# Tuning a minibinder against bacterial S23 ribosomal protein

The target, a bacterial S23 ribosomal protein: MVKELVRKHQDLEIYKMAFDMAMQIFELSKKFPVEERYSLTDQIRRSDAPNVANASLSRSVCANLAEAWRKRRYEAAFVAKLNDCESEAAETQTWIEFSVKCGYLDVEIGRELYGTYNQILSGLVNMINHSESWLMKH

The starting design, an 85-residue minibinder: MSEEVLDEIEELMDEFKDIIKRVIERTGGKLDPKSVRRRAKFAARMAFLYIRKQHPDVDDEELKKVLKKLYEDMLSELLDFVKKR

Backbone model:
Amino acid sequence: MVKELVRKHQDLEIYKMAFDMAMQIFELSKKFPVEERYSLTDQIRRSDAPNVANASLSRSVCANLAEAWRKRRYEAAFVAKLNDCESEAAETQTWIEFSVKCGYLDVEIGRELYGTYNQILSGLVNMINHSESWLMKH
Amino acid sequence: MSEEVLDEIEELMDEFKDIIKRVIERTGGKLDPKSVRRRAKFAARMAFLYIRKQHPDVDDEELKKVLKKLYEDMLSELLDFVKKR
């Protein structure tokens, strides 16, 4: 068989990293008091709440990567979904930077998360640049 | 609200703006306007939550009004910054 050790999207190193990051972000987001988050979310709901968007962004990287994996029969669709993953990983990095600036996230933890997203971004670029090697054959 | 609180709000929004500018530079100026708007909106929302936590006596509607103006100024500046790339 031609593409041998990666049989499903969960085998991808960048997927494993993205999933681990999503789980860490979810756990870190629990540090806000529930009562404070509820009160602020209720008042800000009419102007959009950002805390739910943060968790959604990190999960979207995983979901879009899984979707890209299923579109490997058509290179344009595969690359388009990888571009979506790249965009969402970069937006998550922006959230990390804002969170560190506001003191919601420890600086050393923020550096680690940011660096892991750099590795994810690098892996996505590599997949895009070698997209033909990932395509499914008939 | 006090001048000190207003200064704090402006300083925070300026710091968020600088973060977004670095993202624009890293993309070679190719961050599309919709993505720029999402990040600017994100900045305003995070500033709102932060300032309310730090200064719970500040009126919510007054804070929203100040941040809406700063967001509009930020977005205008960032979109011009993208165009210059």

The site centers on a target helix carrying E91, T94, E97, F98, K101 and C102, with Y104 in the loop just beyond. It offers a hydrophobic patch edged with charges. The binder approaches with two helices: the first supplies F16, I19 and I20, the second F42, A43 and M46, and all six touch target F98.

Nothing here was measured in a lab, so every structure and outcome is a computational prediction. Each step makes one or two substitutions in the incumbent, the best design so far, and is judged against it.

Step 1. E15W and M46W put tryptophan on both binder helices, replacing a glutamate that lies against target K101 and a methionine that packs on target F98 and Y104. The variant ranks worse. It has no reliable docked pose, so there are no new contacts to read. The broad indole ring may be hard to fit at position 46, or K101 may miss its acidic neighbor; the pair cannot tell us which.

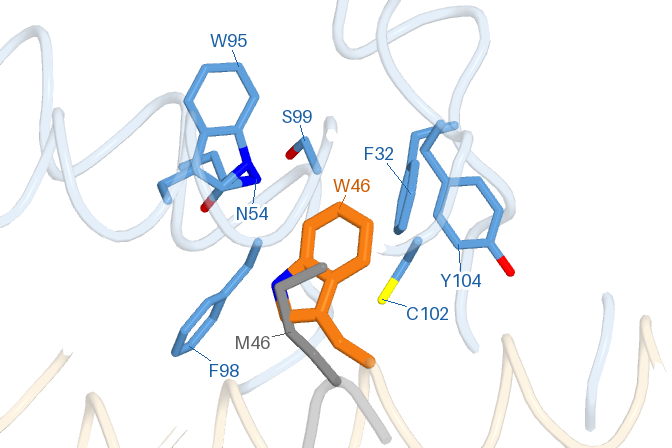
M46W near target W95, F98, C102 and Y104, with the old side chain in gray, the new one in orange and target residues in blue. Throughout, dashed lines are the polar contacts of just the one model drawn; only those that persist from model to model count as bonds in the text.

Step 2. E15R reverses the charge beside target K101, while S35E replaces a serine on the binder's second helix that only grazes target E91. The result is far inferior by the score, and its placement is uncertain. Repulsion is a reasonable guess, since each substitution brings like charges together, though neither is tested alone.

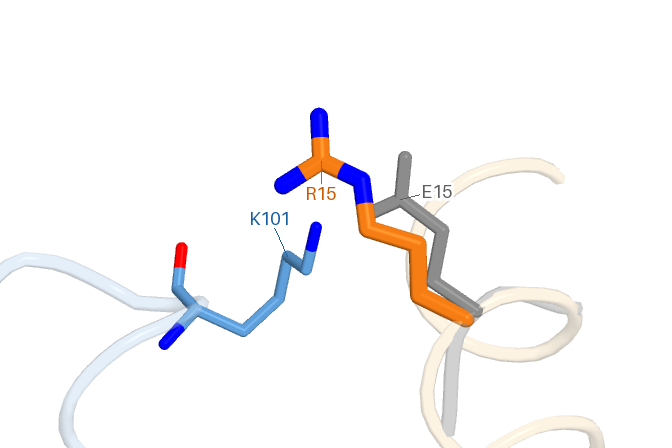
E15R beside target K101, overlaid on the earlier pose.

Step 3. F16Y adds a hydroxyl to a first-helix ring that touches target F98 and C102, and A43K lengthens a second-helix alanine resting on F98. This design ranks far worse, with no trustworthy pose. Both substitutions push polar groups toward the hydrophobic patch, where they would probably shed water without finding a partner.

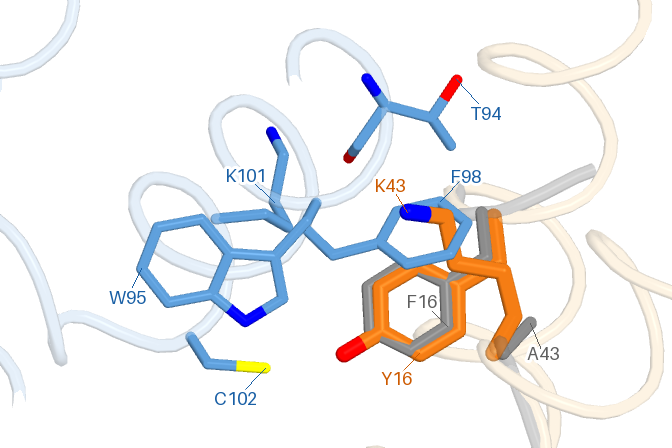
F16Y and A43K around target F98 and C102, overlaid on the earlier pose.

Step 4. R39Y acts on the binder's second helix, where the arginine packs on target E91 and T94, forming a salt bridge with the first and a hydrogen bond with the second. Tyrosine ranks worse, and the model cannot settle on a complex. A rigid ring may be unable to follow the path that a flexible chain takes across this surface.

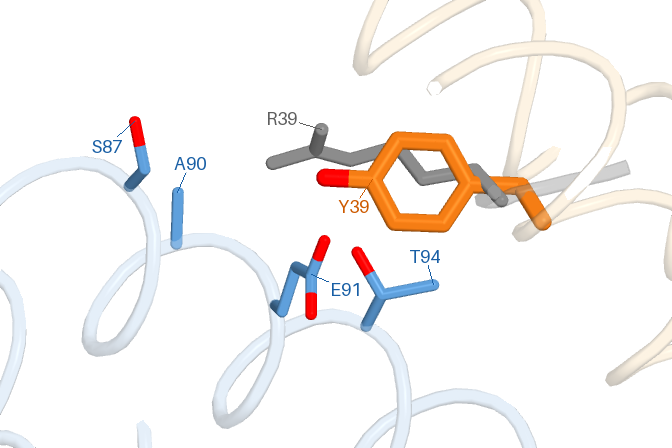
R39Y with target S87, A90, E91 and T94.

Step 5. I19V trims a binder side chain that packs on target E97 and F98. It comes with K53Y, at a second-helix position with no consistent target contact. The pair is inferior by the score and yields no dependable pose. Lost packing at position 19 could be responsible, but the tyrosine may also contribute.

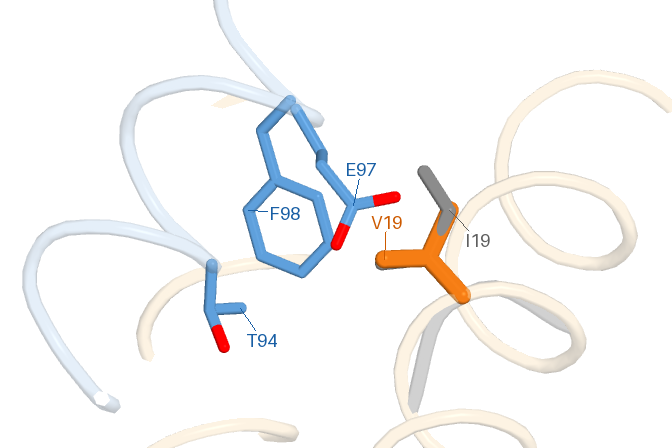
I19V near target T94, E97 and F98, overlaid on the earlier pose.

Step 6. R22V replaces the first-helix arginine that forms a salt bridge with target E97. The design ranks worse, again without a clear docking arrangement. Valine has neither the reach nor the charge to pair with E97, and it is less comfortable in a helix, so either effect could explain the drop.

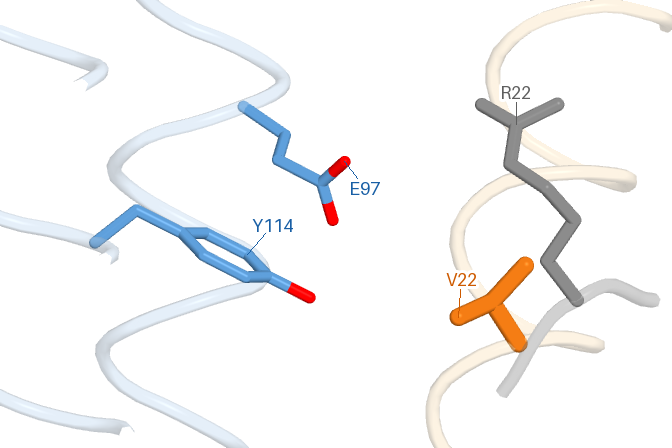
R22V with target E97 and Y114.

Step 7. I19V now appears alone, removing a single carbon from the binder's contact with target E97 and F98. It ranks worse, and its pose is unresolved. This substitution is therefore enough to hurt without K53Y, which suggests that the full length of isoleucine is needed to fill the space beside F98.

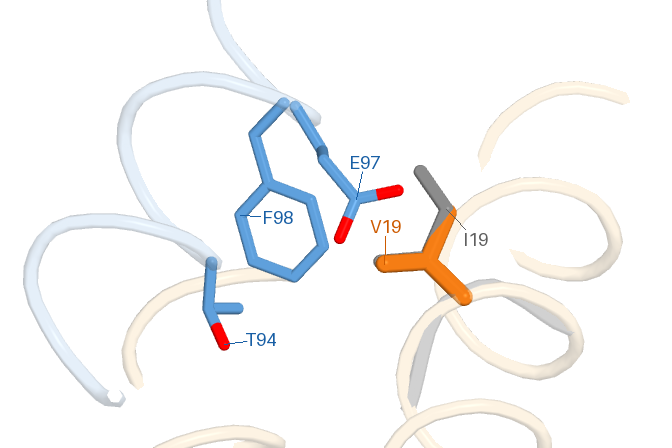
I19V beside target E97 and F98, overlaid on the earlier pose.

Step 8. L49A shortens a leucine on the binder's second helix that just brushes target Y104. The variant ranks better and becomes the incumbent. The alanine packs on target P33, in a loop at the edge of the site. Leucine seems to have contributed little, and removing it may let this end of the helix settle more comfortably.

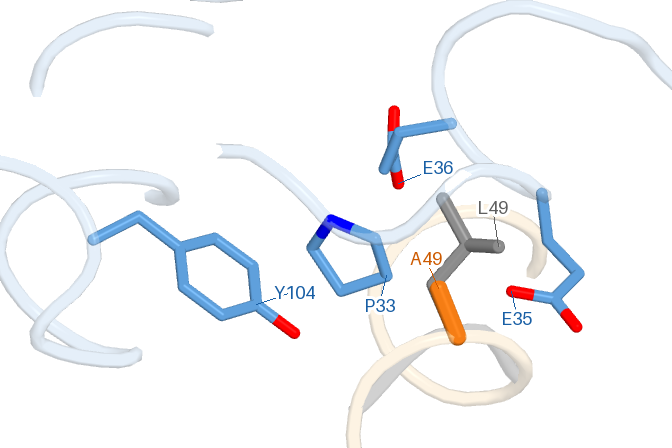
L49A with target P33, E35, E36 and Y104, the old binder overlaid on the new pose.

Step 9. Y50R changes the neighboring binder residue, which packs on target C102 and Y104 and makes a backbone hydrogen bond to Y104. Arginine is inferior by the score. It keeps that backbone bond, still packs on C102 and adds a hydrogen bond to the C102 backbone, but it no longer packs on Y104. The extra polar contact apparently does not repay the loss of the aromatic ring.

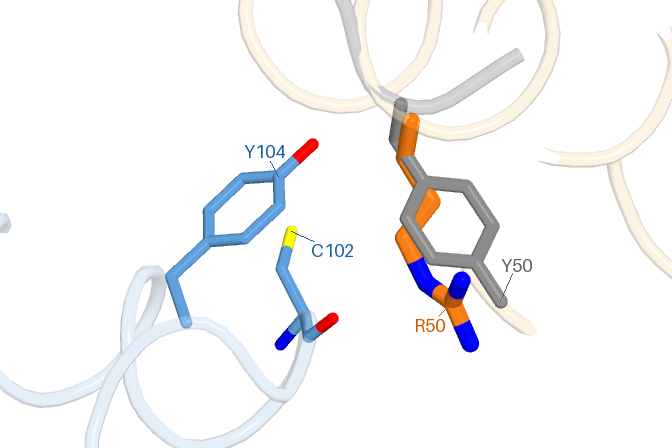
Y50R against target C102 and Y104.

Step 10. R39M and F42M place two methionines on the binder's second helix. In the incumbent, R39 packs on target E91 and T94 and hydrogen-bonds to T94 and the A90 backbone, while F42 touches target N54, L57 and F98. The pair ranks better, and both substitutions are carried forward.

The binder shifts its pose. M39 packs on target E91, T94 and W95, and M42 reaches target S39, L40, Q43, W95 and F98. Binder V23 and L31 gain contacts with target A90 and S87, although binder R38 moves close to the like-charged target R59. Flexible, nonpolar chains plausibly fit around W95 better than the old pair did, but the credit cannot be divided between them.

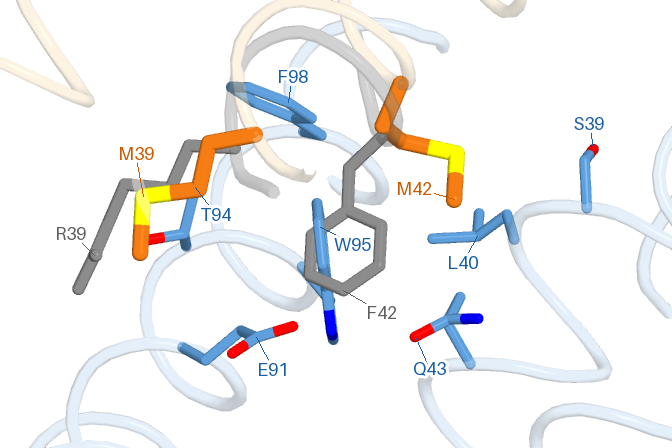
R39M and F42M among target L40, Q43, E91, T94, W95 and F98.

Step 11. R45A removes a second-helix arginine that began in a salt bridge with target D48 but now only skims target S39. The ranking is about the same, so the incumbent stays. Alanine lightly touches target L40, and the pose moves: binder R38 leaves target R59 and packs on E91, while binder M39 loses W95. Other small gains accompany the shift, and the trades may simply cancel.

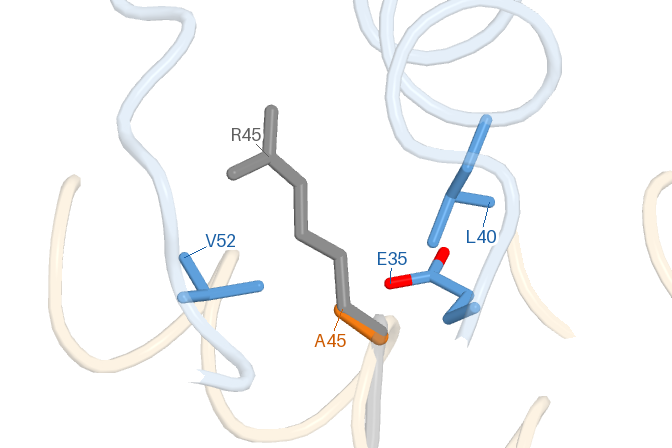
R45A near target E35, L40 and V52, the old binder overlaid on the new pose.

Step 12. A43L and M46L introduce two leucines at the heart of the interface. Binder A43 sits on target F98, and M46 spans target L40, F98, C102 and Y104. The variant ranks far worse and has no credible pose. Hydrophobicity alone is evidently insufficient: leucine may overfill position 43, or its branched shape may fit poorly at 46.

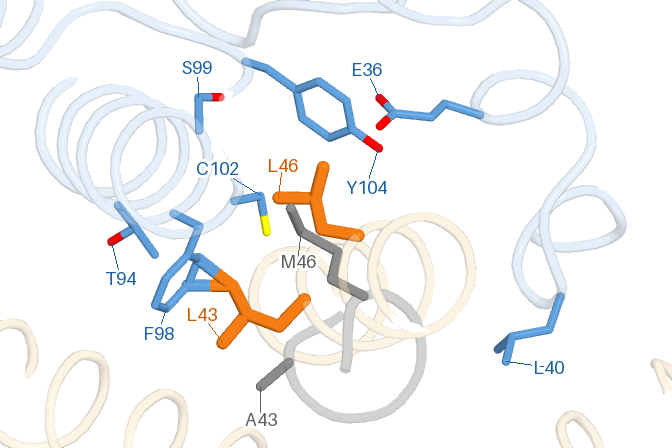
A43L and M46L with target L40, T94, F98, C102 and Y104.

Step 13. F16Y returns, this time with R38Y on the second helix. Binder F16 packs on target F98, K101 and C102, while R38 lies against target R59 and forms a salt bridge with E91. By the score, the result is far inferior, and the binder cannot be placed with confidence. Any relief from repulsion may be outweighed by the lost salt bridge or a buried hydroxyl at 16. Both designs containing F16Y fare badly, but neither isolates it.

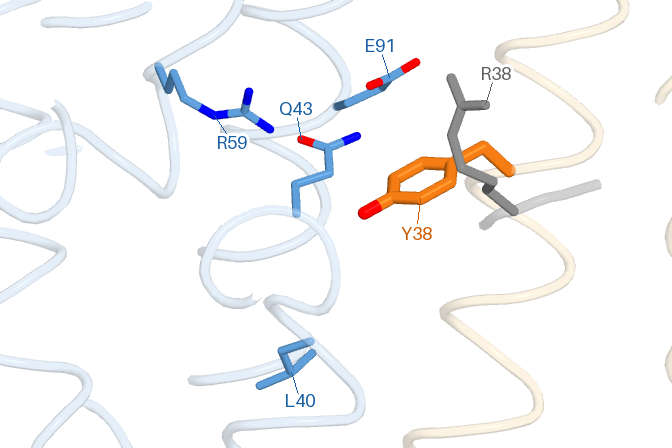
R38Y with target L40, Q43, R59 and E91.

Step 14. A43K is tested by itself, at the binder alanine that touches target F98. It ranks far worse, leaving no convincing complex. Together with the leucine variant, this suggests that position 43 is short of room, and lysine would add the cost of burying a charge.

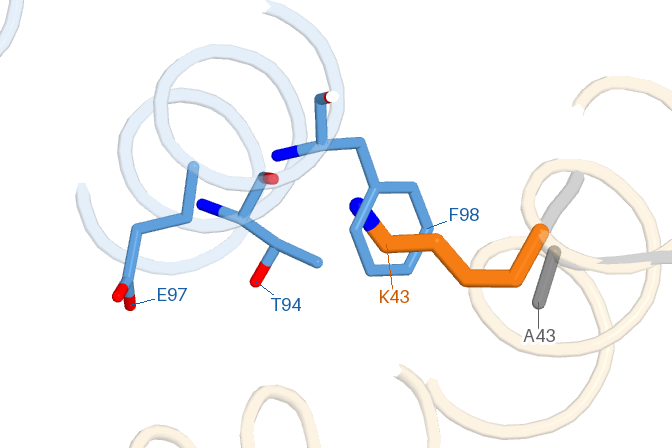
A43K near target T94, E97 and F98, overlaid on the earlier pose.

Step 15. R26Q and A49I alter opposite edges of the interface. R26, on the binder's first helix, hydrogen-bonds to target N118, and A49 by now makes only slight contact with target E36. This variant is superior by the score and takes over as the incumbent.

Q26 packs on target Y114 and hydrogen-bonds to it, I49 packs on target E35 and E36, and binder S35 gains packing on target E91. Either substitution could drive the gain. The earlier benefit of alanine over leucine need not mean that position 49 must be small, since the pose has changed and isoleucine faces different neighbors.

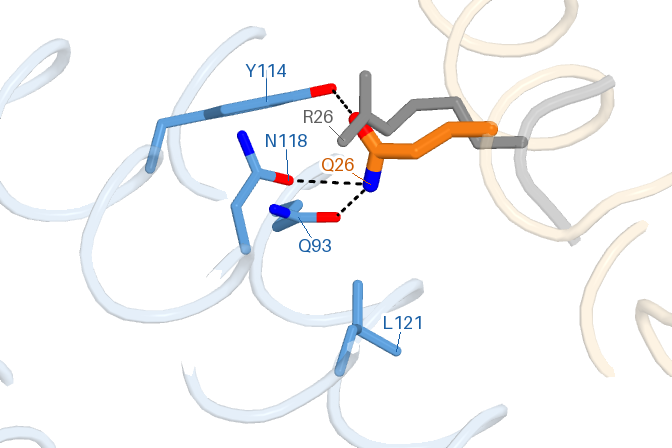
R26Q with target Q93, Y114, N118 and L121.

Step 16. G29K adds a side chain to a binder loop position with no stable target contact, and M46F replaces the methionine touching target L40, F98, C102 and Y104. The two designs rank about level, and the incumbent is kept. K29 grazes target E86, while F46 packs on target W95, F98 and Y104. As the pose shifts, binder M42 gains target T94 but binder M39 loses W95, among other exchanges. A phenyl ring seems tolerable at 46, with no clear advantage in this pairing.

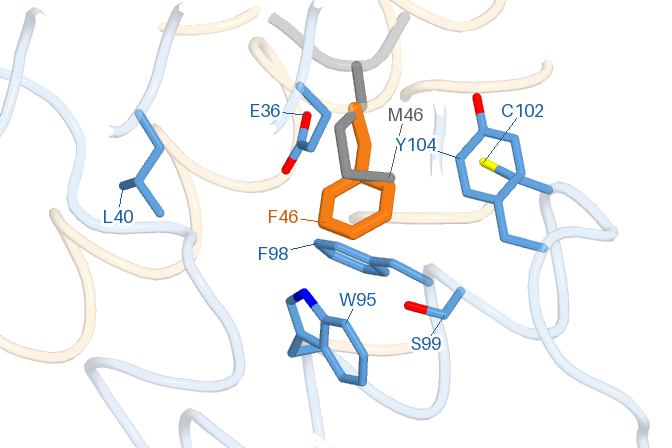
M46F among target L40, W95, F98, C102 and Y104.

The best design overall comes from step 15 and differs from the start by R26Q, R39M, F42M and L49I. It ranks far better than the starting design, and its interface is predicted with confidence.

Its sequence: MSEEVLDEIEELMDEFKDIIKRVIEQTGGKLDPKSVRRMAKMAARMAFIYIRKQHPDVDDEELKKVLKKLYEDMLSELLDFVKKR

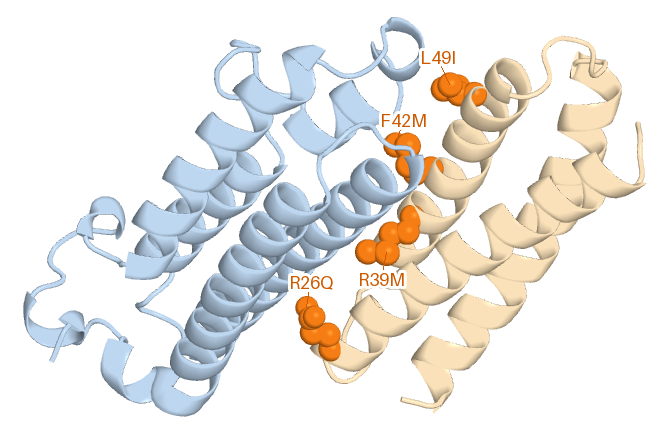
The final complex, with the target in pale blue, the binder in pale orange and the side chains that differ from the start as orange spheres.

For this target, the predictions favor a closely fitted nonpolar core around F98, built from binder F16, I19, I20, M42, A43 and M46. Position 19 prefers isoleucine to valine, and position 43 appears to need a very small side chain. Methionines at 39 and 42 work well as a pair reaching target W95. Position 46 suits methionine and may accept phenylalanine, while 50 prefers tyrosine to arginine.

Around that core, the favored design matches the target's charges: binder E15 pairs with K101, R22 with E97, R38 with E91 and K53 with E35. Of these, only R22 is tested alone. Glutamine at 26 and isoleucine at 49 together extend the edges to target Y114, E35 and E36.

The predictions argue against bulk or charge at 43, shortening 19, tyrosine at 39 and valine at 22. On the weaker evidence of paired substitutions, they also discourage a hydroxyl at 16 and like charges facing target K101 or E91.